The target is a translation elongation factor EFTu/EF1A C-terminal domain-containing protein, possibly just one domain of it: MQQGGKKTIPINIKYYVITQPMKGKSGDISSWSLVLNVQRCELLEPDQRVGFGKAYFLVEDAPSFLLKKGFTMNIYEGSKLVGKAEVL

The starting binder is a 120-residue nanobody: EVQLVESGGGLVQAGGSLRLSCAASGFTVSSHLMTWYRQAPGKEREWVAAIDILGETYYADSVKGRFTISRDNSKNTVYLQMNSLKPEDTAVYYCNVKIFINNIPAGKYWGQGTQVTVSS

Backbone model:
Amino acid sequence: MQQGGKKTIPINIKYYVITQPMKGKSGDISSWSLVLNVQRCELLEPDQRVGFGKAYFLVEDAPSFLLKKGFTMNIYEGSKLVGKAEVL
Amino acid sequence: EVQLVESGGGLVQAGGSLRLSCAASGFTVSSHLMTWYRQAPGKEREWVAAIDILGETYYADSVKGRFTISRDNSKNTVYLQMNSLKPEDTAVYYCNVKIFINNIPAGKYWGQGTQVTVSS
């Protein structure tokens, strides 16, 4: 998983974010807590960073079935867009 | 304290319209995903519609084209405009918000519900 647009990316600790609204397993559309563990970070541009690591949804109803290679989603801190994640 | 108060339900003939209101207090409706659910007697609560912080709207297939969710931020209120009502829309309608603290779920809050009855 990768994210961008953040000045610093927490590394080797749990970093909690919220996804864009997506349909969960029960059919509810909601935003979902996503836990990121970024293990390394690279600078692609002067103002763009890419983190690499692992991610999982915090709650069972969250749409874990969507986490397939190539899937992308916007991630937020509260109402602030902080980046985009892509499943590798 | 988070509170949600639904109103606007009632008895209506099939093909008619109703507008439901959800007045919110203790939080700002434009800062959260606001959702309508419904529950018919003997059935599980069913997701109906949602409006997100960007104003994007989402609908269950059973109500697309007939129902419209909206909000008025100055009144801190969310609406559900229900058109072309059918007997199968008969249910208690609930407003819901999920609150996050530090991006972790902190609570789900429901209103008391408002009854909608659609006669054939």

The site spans target strands carrying Y16, V17, I18, D28, I29, S30, S33 and Y76, and loops carrying Q20, P21, S31, L58, G78 and S79. All three nanobody CDRs reach it, as do framework residues Y37, which hydrogen-bonds to target D28, and W47, which lies against target D28 and I29. Numbering is sequential along each chain, not by an antibody scheme.

Every structure and binding outcome here is computed by a prediction model, and none is measured. Each variant is compared with the baseline, the best design so far. Mutations are always in the binder, and target residues are marked as such.

What does I104R do in CDR3?

Result: It is predicted to be harmless but no help, so the baseline stays. Arginine rests against target Y16 and L58 just as isoleucine does, probably using the hydrocarbon stretch of its side chain.

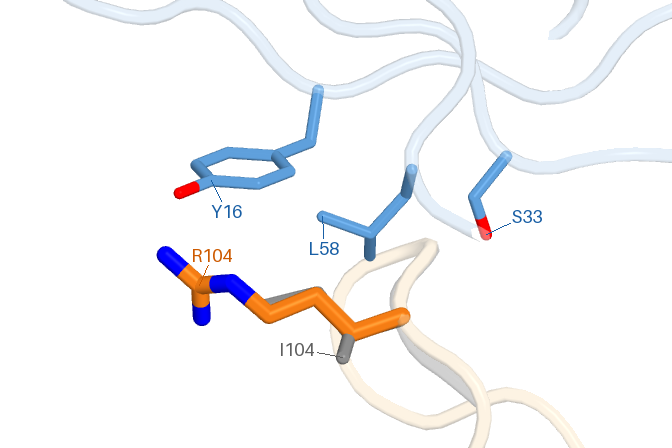
I104R near target Y16, S33 and L58, with the old side chain gray, the new one orange and target residues blue. Each close-up shows one of several predicted models, with close polar atoms joined by dashes; the text counts only contacts that most of the models share.

How does D52E + N103L fare, in CDR2 and CDR3?

Result: The variant ranks far lower. In the baseline, D52 touches target P21, while N103 lies along target Y16, V17 and I18 and hydrogen-bonds to the backbone of target Y16 and G78. Leucine's side chain cannot form such bonds, but the variant cannot be placed reliably on the target, so the cause remains open.

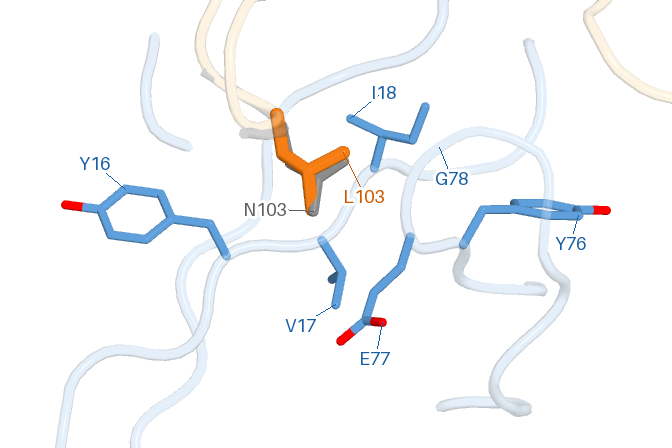
N103L near target Y16, V17, I18 and G78.

What happens with S31N + D52F, in CDR1 and CDR2?

Result: Predicted affinity increases, and both mutations enter the baseline. Binder S31 has no consistent partner, whereas N31 touches and hydrogen-bonds to target S79. F52 keeps the contact with target P21 and adds target Y76, a pair of rings that plausibly suit an aromatic neighbor better than a carboxylate. Binder K98 and F100 also gain contacts with target S31. The two mutations share the credit.

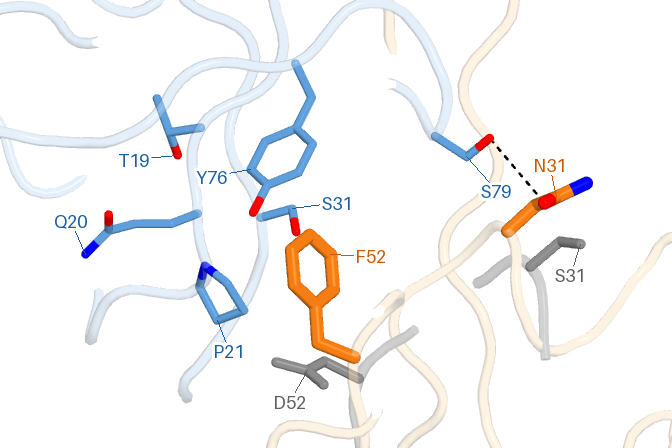
S31N + D52F near target P21, Y76 and S79.

What about L33F + L54G, in the same two loops?

Result: The pair is predicted to destabilize the complex. Binder L33 touches target P21 and S30, but phenylalanine keeps only the first. Binder N31 loses its packing against target S79, and F100 loses target S31. The ring may be too bulky here, although glycine at 54, which like leucine has no lasting contact, could also loosen CDR2.

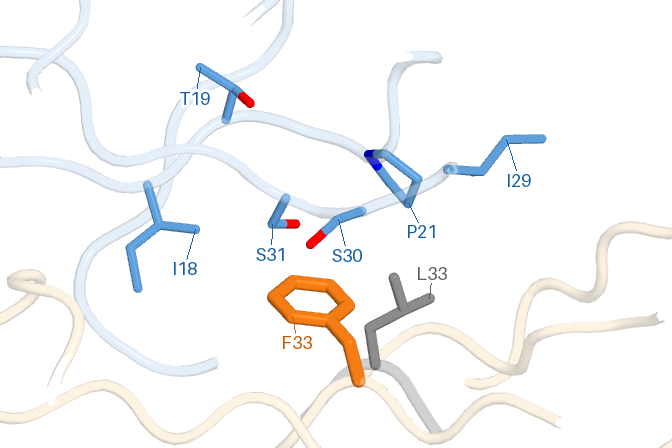
L33F near target P21, S30 and S31.

Does moving a side-chain branch in CDR2, with I53L, matter?

Result: This variant comes out ahead in the prediction and becomes the baseline. Isoleucine reaches only target S79, while leucine also reaches target Y76. Branching farther from the backbone apparently lets it meet the tyrosine ring, which now has both binder F52 and L53 against it.

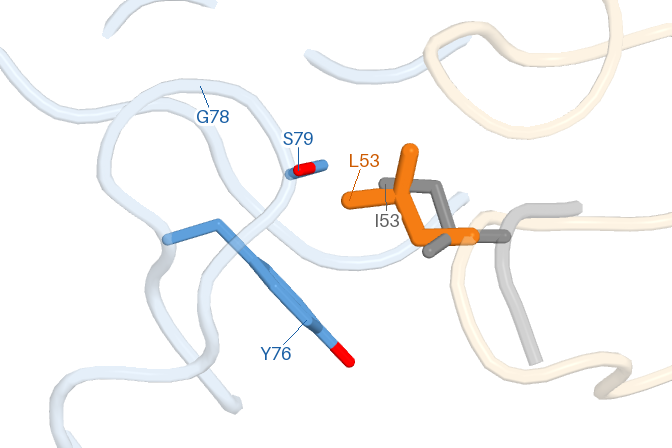
I53L near target Y76, G78 and S79.

How does the complex respond to F52D + F100Y?

Result: Predicted affinity decreases sharply. F52 covers target Q20, P21 and Y76, whereas aspartate only grazes target P21, and binder L53 loses target Y76 too. In CDR3, Y100 keeps target I18 and trades packing against target S31 for a hydrogen bond to its backbone. The lost ring at 52 is a plausible cause, but the tyrosine may contribute.

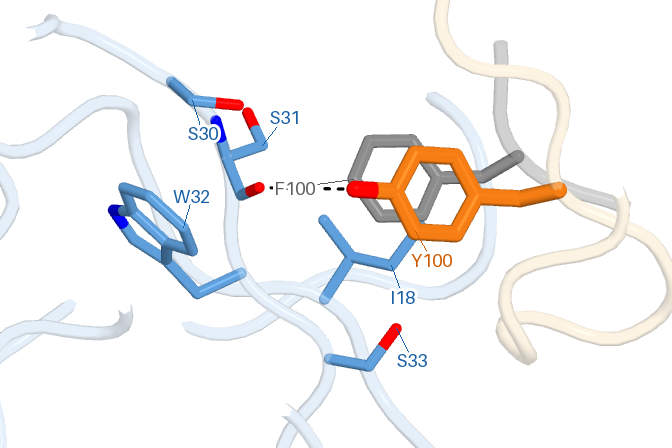
F100Y near target I18, S30 and S31.

Where does N31H + I104S land?

Result: It ranks lower than the baseline. H31 rests against target S79, which N31 only brushes in the current baseline. S104, however, makes just faint contact with target Y16, S33 and L58. Since isoleucine and arginine both cover target Y16 and L58, serine may simply be too short, though the histidine's effect is not separated.

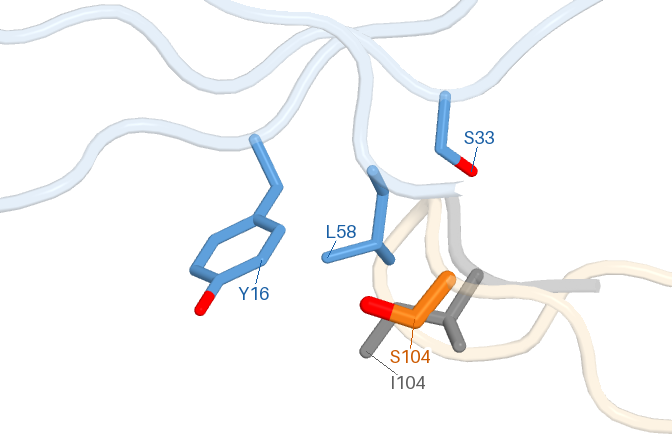
I104S near target Y16, S33 and L58.

What is the effect of F52L alone?

Result: It is predicted to be very harmful. The model finds no trustworthy arrangement for the complex, so there are no new contacts to inspect. Leucine is hydrophobic too, which suggests that the surface formed by target Q20, P21 and Y76 favors the size or flatness of a ring.

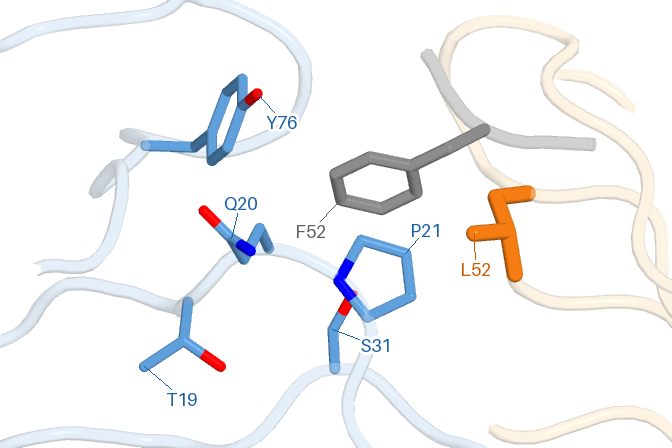
F52L near target Q20, P21 and Y76.

What follows from F100Y + N103I, both in CDR3?

Result: The variant comes out far behind in the prediction. Y100 bonds to the backbone of target S31 but loses phenylalanine's packing against target I18 and S31. I103 still lies along target Y16, V17 and I18, without asparagine's bonds to target Y16 and G78. Binder I104 also leaves target Y16 and L58, so the pair seems to unsettle the loop's fit.

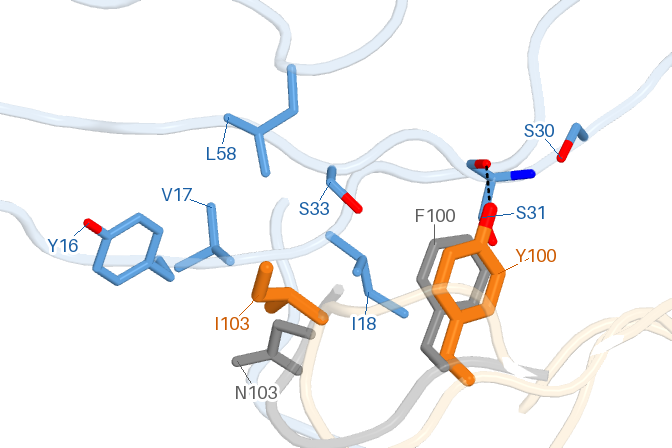
F100Y + N103I near target Y16, I18, S31 and L58.

How do CDR1 and CDR2 take L33I + Y58D?

Result: The pair is predicted to destabilize the complex severely. I33 touches target S31 in place of target P21 and S30. Binder Y58 spans target P21 and I29, but aspartate keeps only the latter. Binder F52 shifts toward target I29 and S30, and both it and L53 lose target Y76. Uncovering these nonpolar target residues is a likely cost, and either mutation could be responsible.

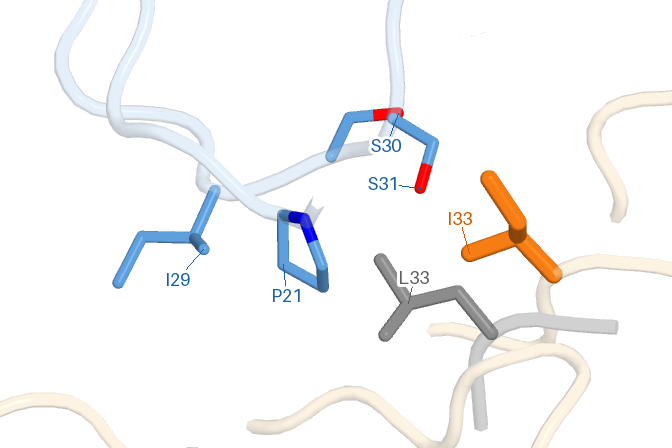
L33I near target P21, S30 and S31.

What comes of E56D + F100L, in CDR2 and CDR3?

Result: Predicted affinity decreases. L100 holds target I18 but not target S31, and D56 makes a marginal new contact with target P21. Binder L33 loses target P21, while F52 and L53 again leave target Y76. The smaller residue at 100 may let the binder settle differently, though the aspartate could play a part.

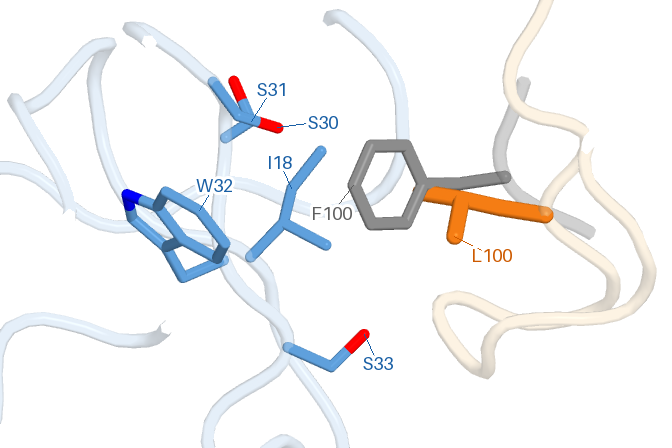
F100L near target I18, S30 and S31.

And L54I + F100P?

Result: This variant ranks far lower, and its position on the target is too uncertain to read. Binder L54 has no regular partner in the baseline, whereas F100 sits against target I18 and S31. Proline removes that ring and constrains the CDR3 backbone, making it the likelier cause, though this is not isolated.

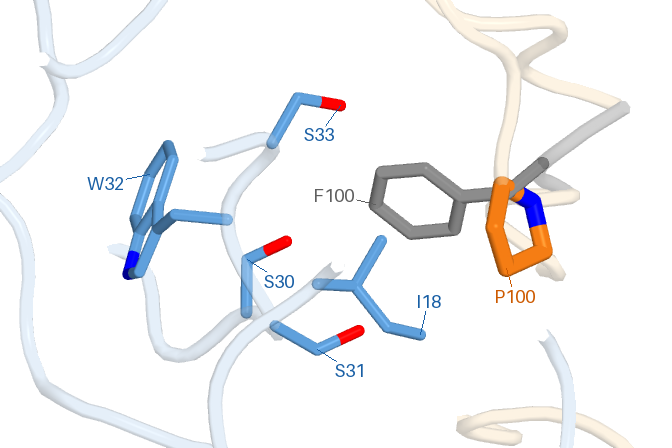
F100P near target I18, S30 and S31.

What does L33Q + K108R bring to CDR1 and CDR3?

Result: It comes out behind in the prediction. Q33 hydrogen-bonds to target S30 and the backbone of target S31, but gives up target P21. R108 grazes target D28, where lysine has no lasting contact. Binder F52 and L53 lose target Y76, and F100 loses target S31. The new hydrogen bonds apparently do not repay the lost packing.

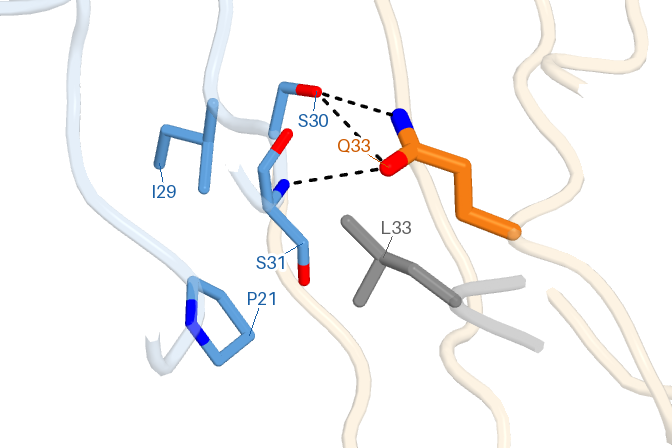
L33Q near target P21, S30 and S31.

How does CDR3 handle K98Q + N103G?

Result: Predicted affinity is essentially unchanged, and the baseline stays. Q98 drops lysine's light contact with target S30. G103 loses all of asparagine's contacts except a backbone hydrogen bond to target S33. That side chain therefore looks dispensable, at least in this pair. The earlier variants with leucine or isoleucine here may have suffered from their bulk or from the accompanying mutations.

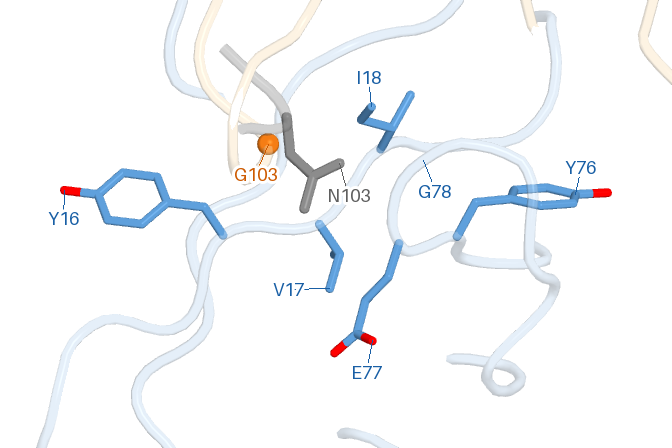
N103G near target Y16, V17, I18 and G78.

What happens under L33G + L53R?

Result: The combination is predicted to be strongly harmful. G33 has no side chain to meet target P21 and S30. R53 keeps target S79 and bonds to the backbone of target G78, but leaves target Y76, as does binder F52. Binder L54 moves against that tyrosine, which seemingly fails to make up for the two missing leucines.

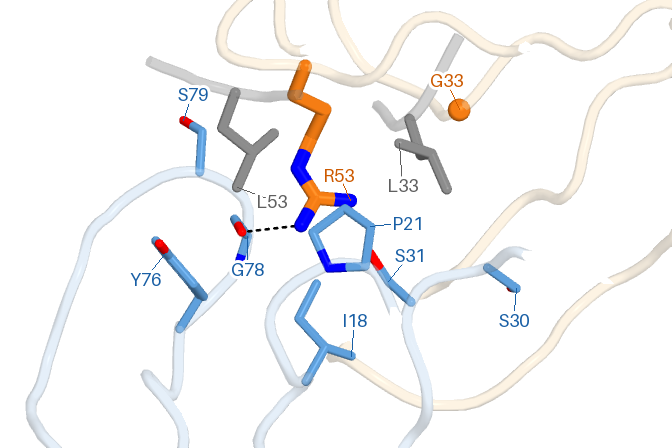
L33G + L53R near target P21, S30, Y76, G78 and S79.

Do the conservative swaps F52Y + K98R make a difference?

Result: The variant ranks about level with the baseline, which is retained. Y52 keeps target P21 and Y76 but not target Q20. R98 hydrogen-bonds to target S30, and binder F100 loses target S31. This fits the idea that a ring at 52 matters more than whether it carries a hydroxyl.

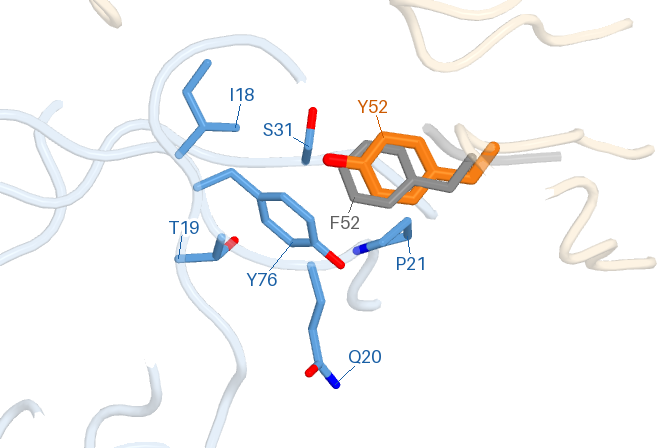
F52Y near target Q20, P21 and Y76.

What does E56K + I104R do?

Result: The pair is predicted to stabilize the complex, and both mutations are kept. R104 covers target Y16 and L58 as isoleucine does, and neither residue at 56 has a lasting contact. Framework W47 gains a hydrogen bond to the backbone of target G27. I104R alone made no difference on the starting design, hinting that the charge reversal at 56 or the combination matters, but the contacts do not explain how.

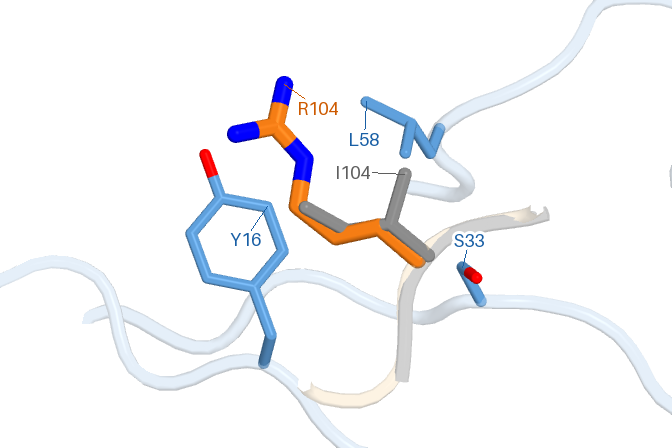
I104R near target Y16, S33 and L58.

The best design carries S31N + D52F + I53L + E56K + I104R. It ranks far higher than the start, with moderate confidence in its predicted interface.

Its sequence is: EVQLVESGGGLVQAGGSLRLSCAASGFTVSNHLMTWYRQAPGKEREWVAAIFLLGKTYYADSVKGRFTISRDNSKNTVYLQMNSLKPEDTAVYYCNVKIFINNRPAGKYWGQGTQVTVSS

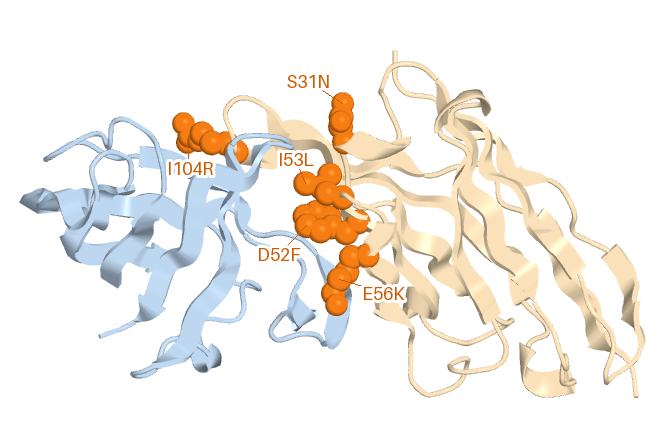
The whole final complex, with the target pale blue, the binder pale orange and the side chains that differ from the start as orange spheres.

For this target, the predictions favor covering P21 and Y76 with an aromatic ring at binder position 52, supported by leucine at 53. They favor keeping binder L33 against target P21 and S30, Y58 against target P21 and I29, and F100 against target I18 and S31, although that evidence comes from paired mutations. Binder Y37 and W47 hold the target's D28 region and are never varied.

Binder position 104 seems to need enough side chain to reach target Y16 and L58, and either isoleucine or arginine serves. N31, beside target S79, and K56 each belong to a favorable pair, while position 103 appears to accept asparagine or glycine.

The predictions argue against leucine or aspartate at 52 and, less directly, against branched hydrophobic residues at 103 and replacements for L33 or F100. They also discourage trading nonpolar packing for hydrogen bonds: every variant in which binder position 52 or 53 loses its hold on target Y76 ranks lower.